User: The target is the ChsH2 C-terminal OB-fold domain-containing protein from Bacillales.

Target sequence: MKVYQCAHCEYASVSSKYRCPSCGTGSLQEQEVSSKGSVYSYTDIHIAPAEFAHLAPYTVVLVQLDEAKVKVTVRMNSEVSIGDAVDLDHVENGAYVYTK

Starting nanobody, numbered sequentially: QVQLVESGGGLVQAGGSLRLSCAASGNLLDLFFVGWYRQTPGSQRELVATIARYGGEYAGNTNYVDSVKGRFTISGDNAKNTVYLQMSSLKPEDTAVYYCNLVQVNLGDLSTYDYWGQGTQVTVSS

Modelled complex:
Amino acid sequence: MKVYQCAHCEYASVSSKYRCPSCGTGSLQEQEVSSKGSVYSYTDIHIAPAEFAHLAPYTVVLVQLDEAKVKVTVRMNSEVSIGDAVDLDHVENGAYVYTK
Amino acid sequence: QVQLVESGGGLVQAGGSLRLSCAASGNLLDLFFVGWYRQTPGSQRELVATIARYGGEYAGNTNYVDSVKGRFTISGDNAKNTVYLQMSSLKPEDTAVYYCNLVQVNLGDLSTYDYWGQGTQVTVSS
Repeated sequence: MKVYQCAHCEYASVSSKYRCPSCGTGSLQEQEVSSKGSVYSYTDIHIAPAEFAHLAPYTVVLVQLDEAKVKVTVRMNSEVSIGDAVDLDHVENGAYVYTK
Repeated sequence: QVQLVESGGGLVQAGGSLRLSCAASGNLLDLFFVGWYRQTPGSQRELVATIARYGGEYAGNTNYVDSVKGRFTISGDNAKNTVYLQMSSLKPEDTAVYYCNLVQVNLGDLSTYDYWGQGTQVTVSS
């Protein structure tokens, strides 16, 4: 799995960008890491921005990766609890979809 | 940029209570997660409790590790941009430095922005 982490601050993304949008100075460095992780937190999105309104409701899950000091935002279609072991199932429309 | 300031730590007798505060300032997004962690010397930081905020609402999005369930309560105050950890029935094993962590998410591209406070010491005497 590819993650893009700022060389200067703690910003991380599943999408590559020219410049870190958080600090404005760091470049994002690509890392190849295991997709395995644990559920850090989650919430249900009932009212999404207009671009994603057709996907609501869905659960946004913040996953702490096992092999990297990065949290990644993923979508899950099943119930989750903090600390659940999870892994990547597939990519859909540029978003990572995880499962237990 | 987001800045976090923890407060409310101190010395308390076993069975007592403390309320920790995490005040957030700066450019907060619609979706963010606040976590309280604790750390003892020589150990990794342990997640204690989390709360999620989306669209100006907290409640219903709280989670706890088993060791604090029924004793600790995490909550948020939108007007003050502050998250609280109410700690009750404190035990000597709850002694640690408590850290606030805020992770905010851009819903457009799912990018994350991770911030930490400086920590506040909680000491529970027997």

Advisor: Every structure and binding outcome here is a prediction, with no measured affinity behind it.

User: The binder's F33, in CDR1, rests against target S41, Y42, T43 and L62. If we make F33M, do we lose affinity?

Advisor: Yes, predicted affinity falls. Methionine trades target T43 for V60, and binder N101 loses its hydrogen bond to target Y40. A flexible chain probably fills this site less well than a flat ring.

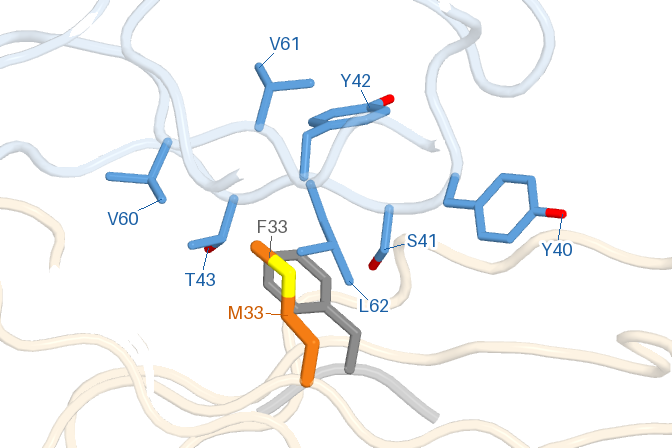
F33M near target Y42 and L62, with the old side chain gray, the new one orange and target residues blue. Only one of the repeated predictions is pictured each time, with dashes for its possible hydrogen bonds; some don't hold up in repeat predictions, and the text doesn't count them.

User: Binder Y54 in CDR2 contacts target I45 and I47. In CDR3, N101 hydrogen-bonds to target Y40, L110 to T73, and T112 to the A12 and K71 backbones. Would you expect Y54M, N101M, L110P and T112W together to destabilise the complex?

Advisor: Yes, it is likely destabilised severely, and no reliable pose emerges. All four mutations remove hydrogen-bonding groups, but their effects can't be separated.

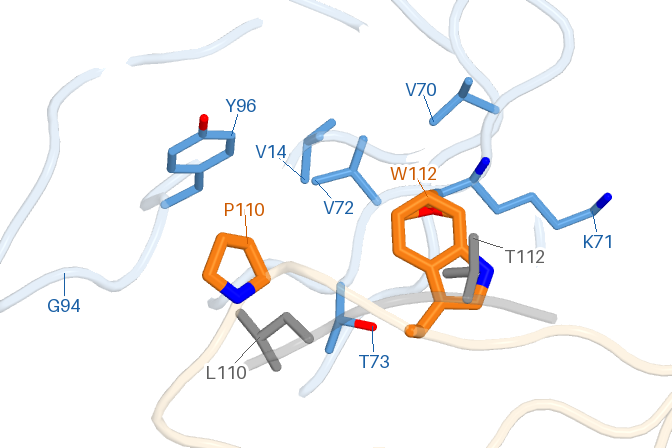
T112W and L110P near target K71 and T73.

User: Binder L31 in CDR1 touches target V60, while S111 in CDR3 hydrogen-bonds to target Y11 and touches S13. How does binding shift, if at all, with L31A and S111V?

Advisor: It is predicted to shift downward. The binder repositions, and neither new residue holds a contact. Lost hydrophobic bulk or the missing hydroxyl could be responsible.

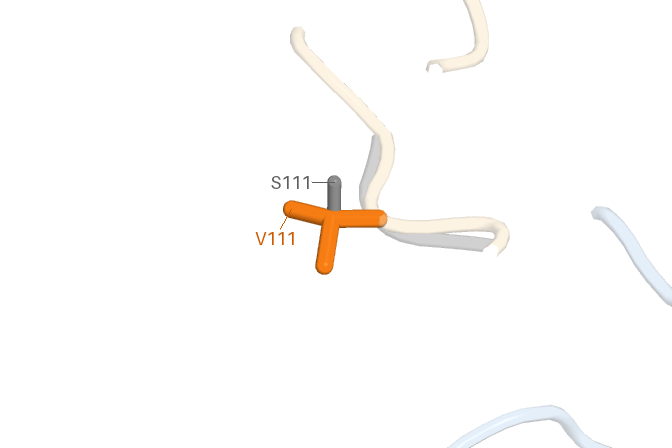
S111V, with the old binder laid onto the new pose.

User: Binder L31 and F33 meet the target's V60 and L62 region, while G35 grazes target Y40 and G108 grazes F52. Rate L31V, F33I, G35L and G108S as a modification to binding.

Advisor: Very harmful, most likely, and the model settles on no convincing pose. Losing the ring or crowding target Y40 with leucine might explain it, though neither is isolated.

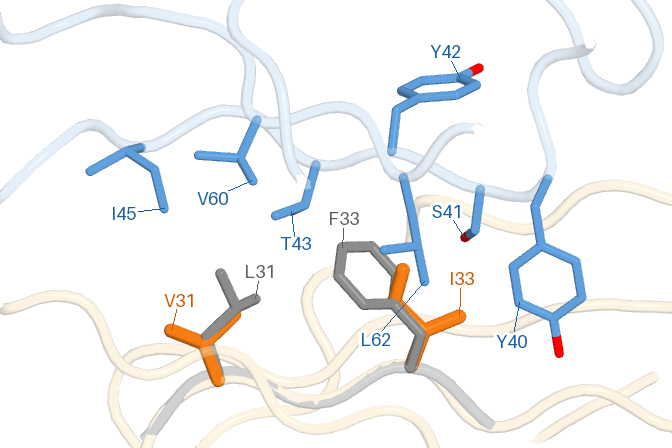
F33I and L31V near target V60 and L62, overlaid on the earlier pose.

User: Binder Y54 contacts target I45 and I47, L110 contacts T73, S111 contacts Y11 and S13, and Y113 lies against Y11 and S22. Would I regret ordering Y54D, L110S, S111A and Y113D together?

Advisor: Not really; predicted binding is about unchanged, so the start remains the incumbent. Binder D54 still touches target I45, S110 bonds to T73 through its backbone, A111 makes only glancing contact, and D113 hydrogen-bonds to Y11. Binder T50 gains a bond to target S41, perhaps offsetting losses such as the salt bridge from binder D109 to target K17.

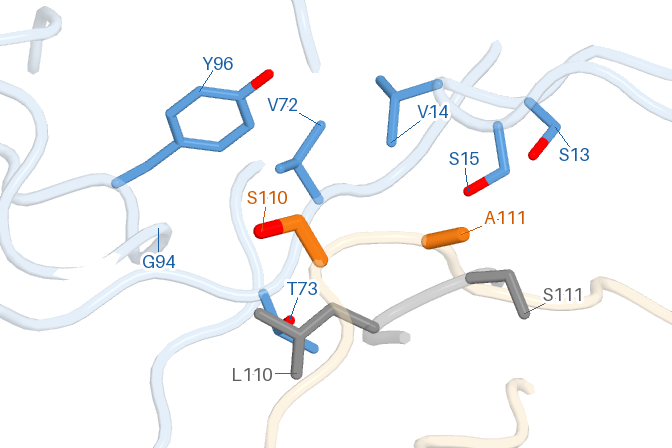
L110S and S111A near target S13 and T73.

User: Binder N101 hydrogen-bonds to target Y40, and T112 to the A12 and K71 backbones. If we make just N101M and T112L, do we lose affinity?

Advisor: Yes, predicted affinity falls, and the pose becomes uncertain. Both sites probably prefer polar side chains, although either mutation could account for the drop.

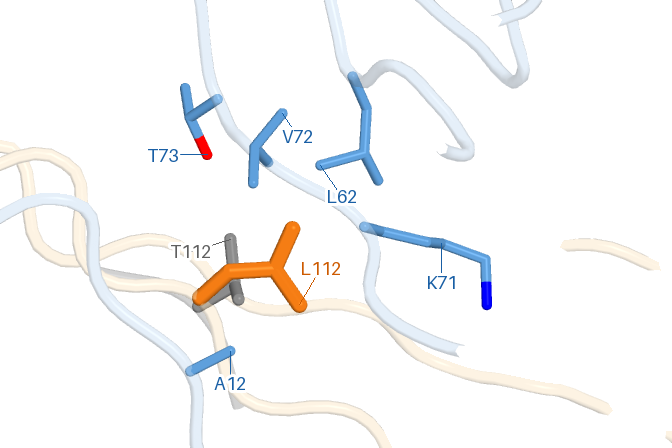
T112L near target A12 and K71, overlaid on the earlier pose.

User: Binder L31 touches target V60, Y54 touches I45 and I47, Y113 touches Y11 and S22, and Y115 brushes S22. Would you expect L31R, Y54R, Y113W and Y115V to destabilise the complex?

Advisor: Yes, it is likely destabilised, with no trustworthy pose to inspect. Arginines may sit poorly against the hydrophobic target V60 and I45, but the CDR3 mutations could also contribute.

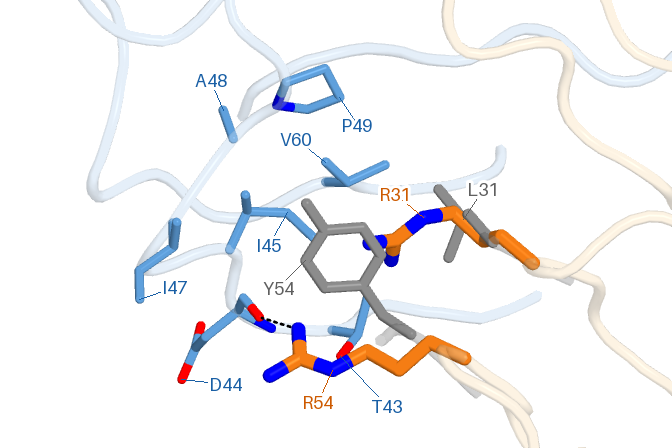
Y54R and L31R near target I45 and V60.

User: Binder S111 sits against target Y11 and S13, and Y115 only skims S22. Can you tell me how binding shifts with S111L and Y115H?

Advisor: Downward, by prediction. The pose moves, binder L111 meets target K17, H115 holds no contact, and Y113 leaves target Y11. Alanine at 111 appeared in a neutral variant, valine and leucine in worse ones, so bulk there may matter more than the hydroxyl.

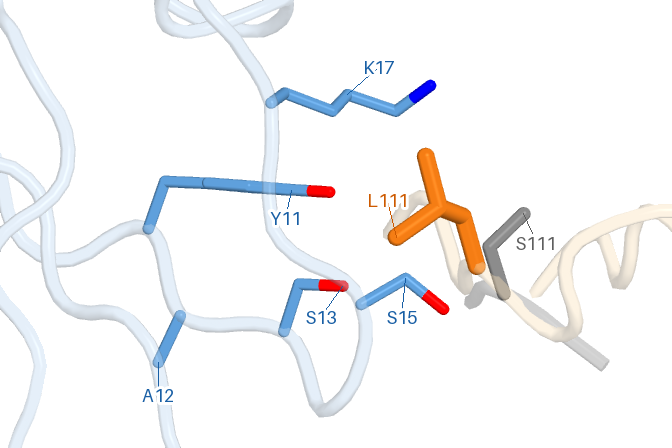
S111L near target Y11, S13 and K17.

User: In CDR3, binder L107 touches target P49, and L110 lies on T73 with a backbone hydrogen bond. Rate L107P with L110M.

Advisor: Neutral, most likely, and neither is kept. In a shifted pose, binder P107 loses contact while M110 still lies on target T73. Neither leucine appears essential.

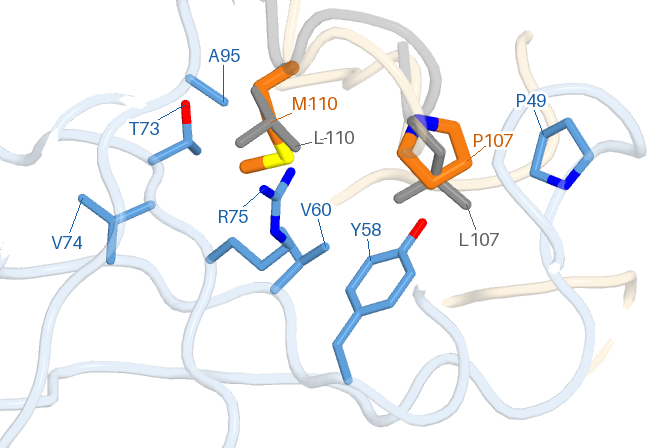
L110M and L107P near target T73 and P49, with the old binder laid onto the new pose.

User: Back to binder F33, against target S41, Y42, T43 and L62. Is F33L something I'd regret ordering?

Advisor: Probably; predicted binding gets worse, and no dependable pose is found. With methionine also falling short, hydrophobicity alone seems insufficient, and the site appears to want the ring's broad face.

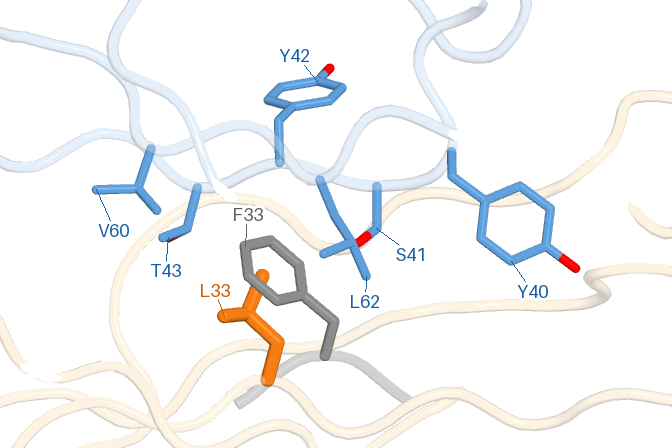
F33L near target Y42, T43 and L62.

User: Binder T112 hydrogen-bonds to the backbones of target A12 and K71. If we make T112I alone, do we lose affinity?

Advisor: Yes, it is predicted to fall. The binder shifts, its I112 touches target V14, and both bonds disappear, along with the salt bridge to target K17. Isoleucine keeps threonine's branching but is larger and lacks the hydroxyl. A need for a small polar residue would also fit the tryptophan and leucine variants.

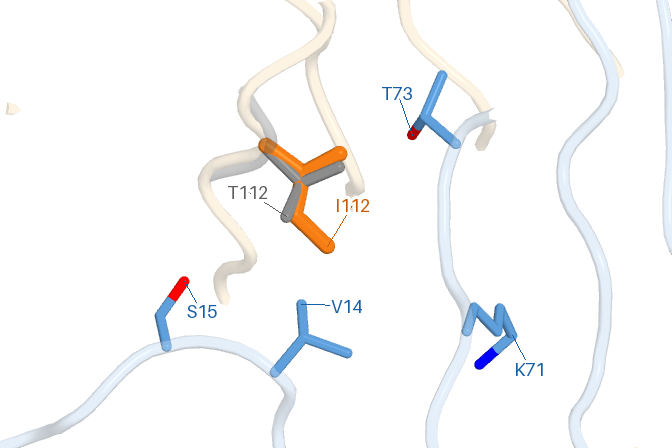
T112I near target V14 and K71, with the old binder laid onto the new pose.

User: Binder L110 rests on target T73 and bonds to it through its backbone. Would you expect L110R to destabilise the complex?

Advisor: No, the complex is likely stabilised, and this becomes the incumbent. Arginine keeps the backbone bond and adds one to the target's G94 backbone, while binder G35 and T50 gain bonds to target Y40 and S41. Its long reach and polar tip probably offer what leucine, serine and methionine could not.

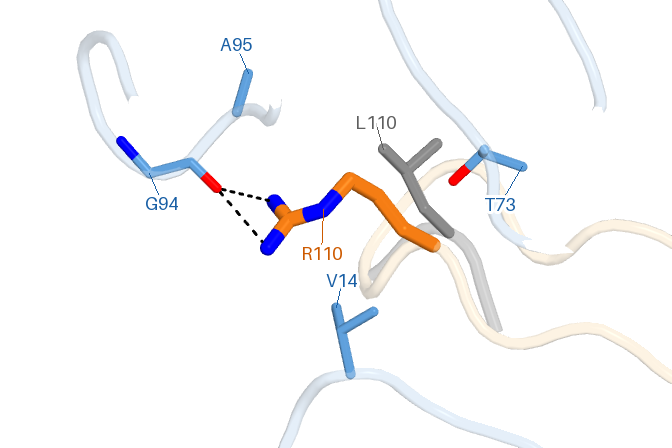
L110R near target T73 and G94.

User: Binder Y54 now lies against target I45 and I47 and bonds to the I47 backbone, while Q104 in CDR3 has no lasting contact. How does binding shift with Y54F and Q104E?

Advisor: It is predicted to shift upward, so both join the incumbent. Binder F54 keeps both isoleucine contacts without the hydrogen bond, E104 stays unengaged, and S111 gains a bond to target K17. Phenylalanine plausibly suits this hydrophobic patch, but the credit belongs to the pair.

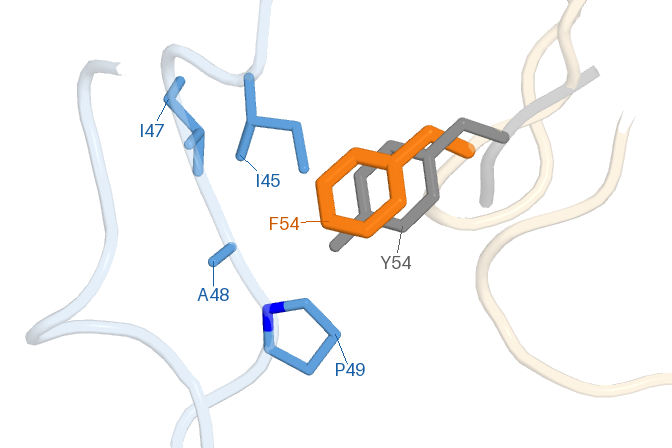
Y54F near target I45 and I47.

User: Neither binder L29 in CDR1 nor E57 in CDR2 touches the target consistently. Rate L29Y with E57N.

Advisor: Harmful, most likely. Neither replacement makes a contact, yet binder F33 and G35 both lose hold of target Y40. The contacts don't reveal why.

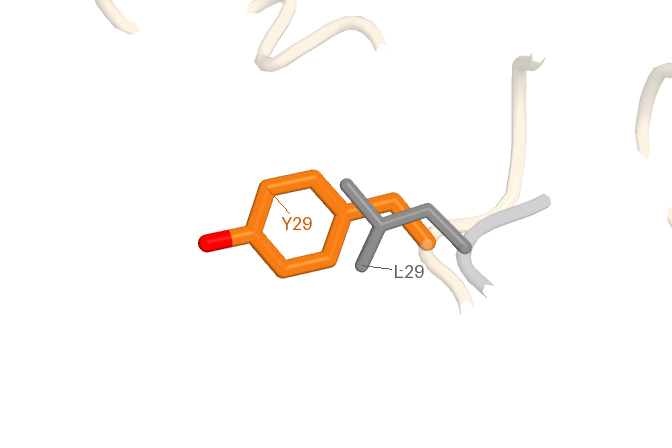
L29Y, with no target residue close enough to draw.

User: Binder F33 now spans target Y40 through T43 plus L62, and G108 grazes F52. Would I regret ordering F33M with G108I?

Advisor: Probably; predicted binding gets much worse. Binder M33 swaps target Y40 for V60, I108 only brushes E51, and S111 loses its bond to target K17. Methionine was already unfavorable alone, and isoleucine offers the acidic E51 no polar partner.

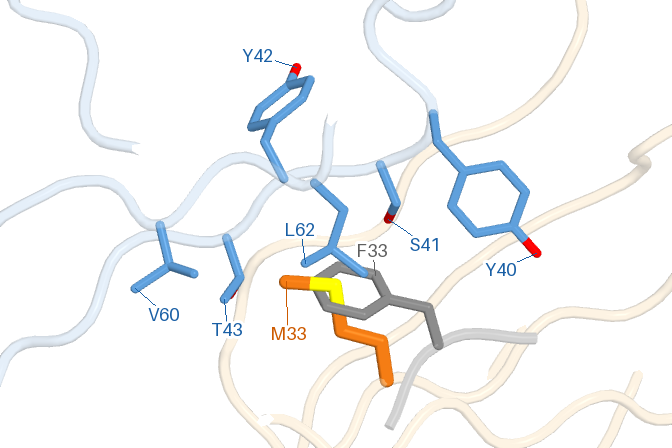
F33M near target Y40, V60 and L62.

User: Binder T50 in CDR2 touches target Y40 and hydrogen-bonds to S41. If we make T50G, do we lose affinity?

Advisor: Yes, predicted affinity falls sharply. Glycine makes no contact, and binder F33, G35 and L47 all lose target Y40, although Y37 gains a bond to it. Threonine probably supports the fit of this whole face.

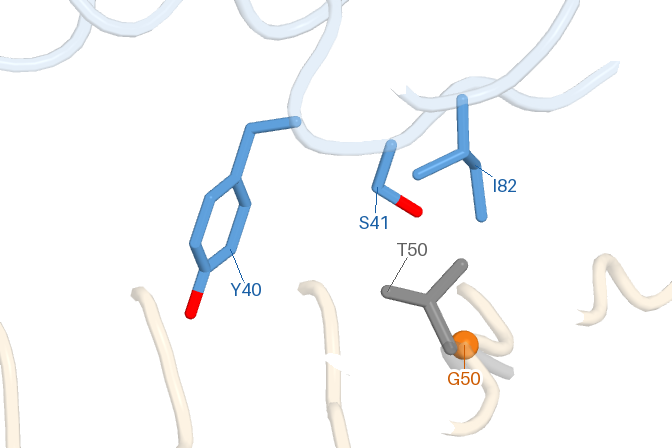
T50G near target Y40, S41 and I82.

User: Binder L29, G55 in CDR2 and N106 in CDR3 hold no contacts, and G108 skims target F52. Would you expect L29Y, G55F, N106D and G108R to destabilise the complex?

Advisor: No, it is likely stabilised, and all four enter the incumbent. Binder F55 settles against target P49 and F52, while R108 forms a salt bridge with E51 and also touches F52. Y29 and D106 make no contact. Aromatic packing and charge pairing on this target loop are plausible causes, though no mutation is isolated.

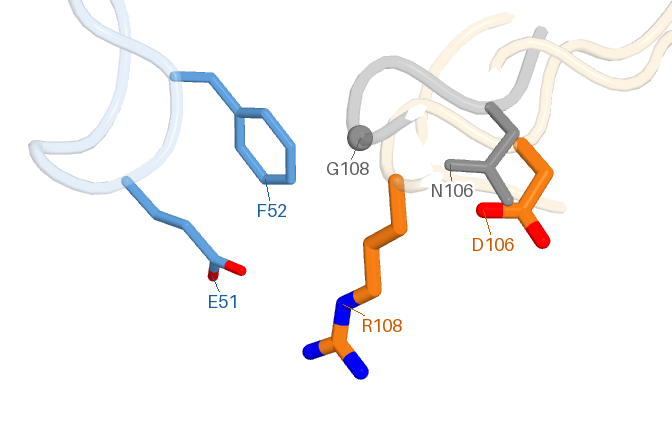
G108R and N106D near target E51 and F52.

User: Binder Y29 has no contact, F54 touches target I45, A48, P49 and L55, F55 touches P49 and F52, and R110 bonds to the G94 backbone. How does binding shift with Y29L, F54Y, F55G and R110L?

Advisor: It is predicted to shift far downward. Binder Y54 returns to target I45 and I47, L110 to T73, and L29 and G55 touch nothing. Losing the loop packing and the G94 bond together probably explains the drop.

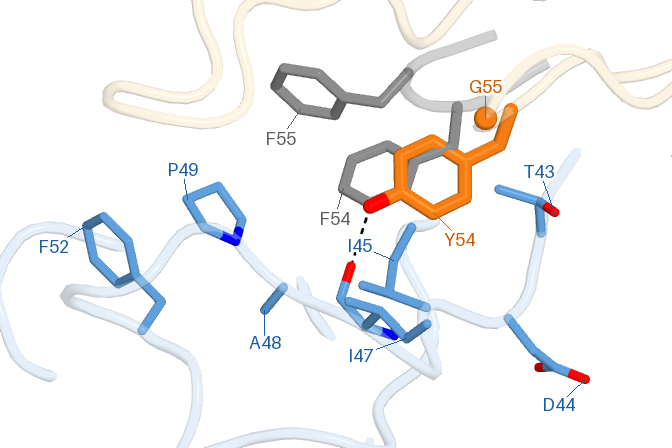
F54Y and F55G near target I45, P49 and F52.

User: Which design comes out best, and what does this target want?

Advisor: The best carries L29Y, Y54F, G55F, Q104E, N106D, G108R and L110R, and is predicted to bind far better than the start, with a confidently modelled interface.

Final sequence: QVQLVESGGGLVQAGGSLRLSCAASGNLYDLFFVGWYRQTPGSQRELVATIARFFGEYAGNTNYVDSVKGRFTISGDNAKNTVYLQMSSLKPEDTAVYYCNLVEVDLRDRSTYDYWGQGTQVTVSS

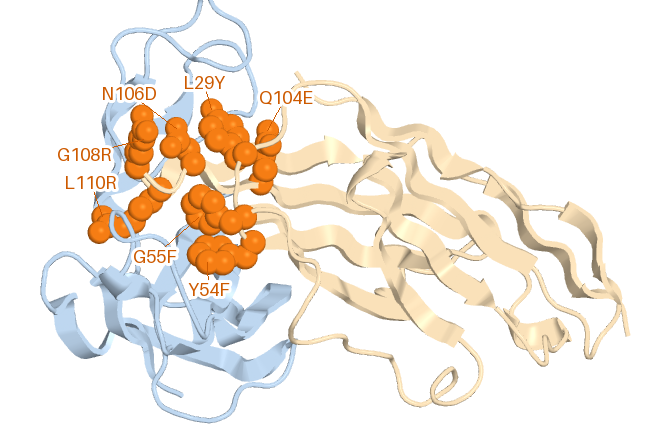
The final complex, with the target pale blue, the binder pale orange and side chains that differ from the start as orange spheres.

On the target's Y40 to T43 strand, the predictions favor phenylalanine at binder 33 and threonine at 50, which ends up against target I82. Binder Y37, N63 and N101 add hydrogen bonds to target Y40 and Y42. Around target I45, P49 and F52, they favor phenylalanines at binder 54 and 55, with arginine at 108 facing target E51, though these gains came in combinations.

Further along CDR3, they favor arginine at 110 reaching the target's G94 backbone, a small residue at 111 and threonine at 112 bonding to the K71 backbone. Binder D109 and D114 pair with target K17 and K71.

They argue against aliphatic replacements for binder F33, glycine at 50, and bulky hydrophobic side chains at 111 or 112.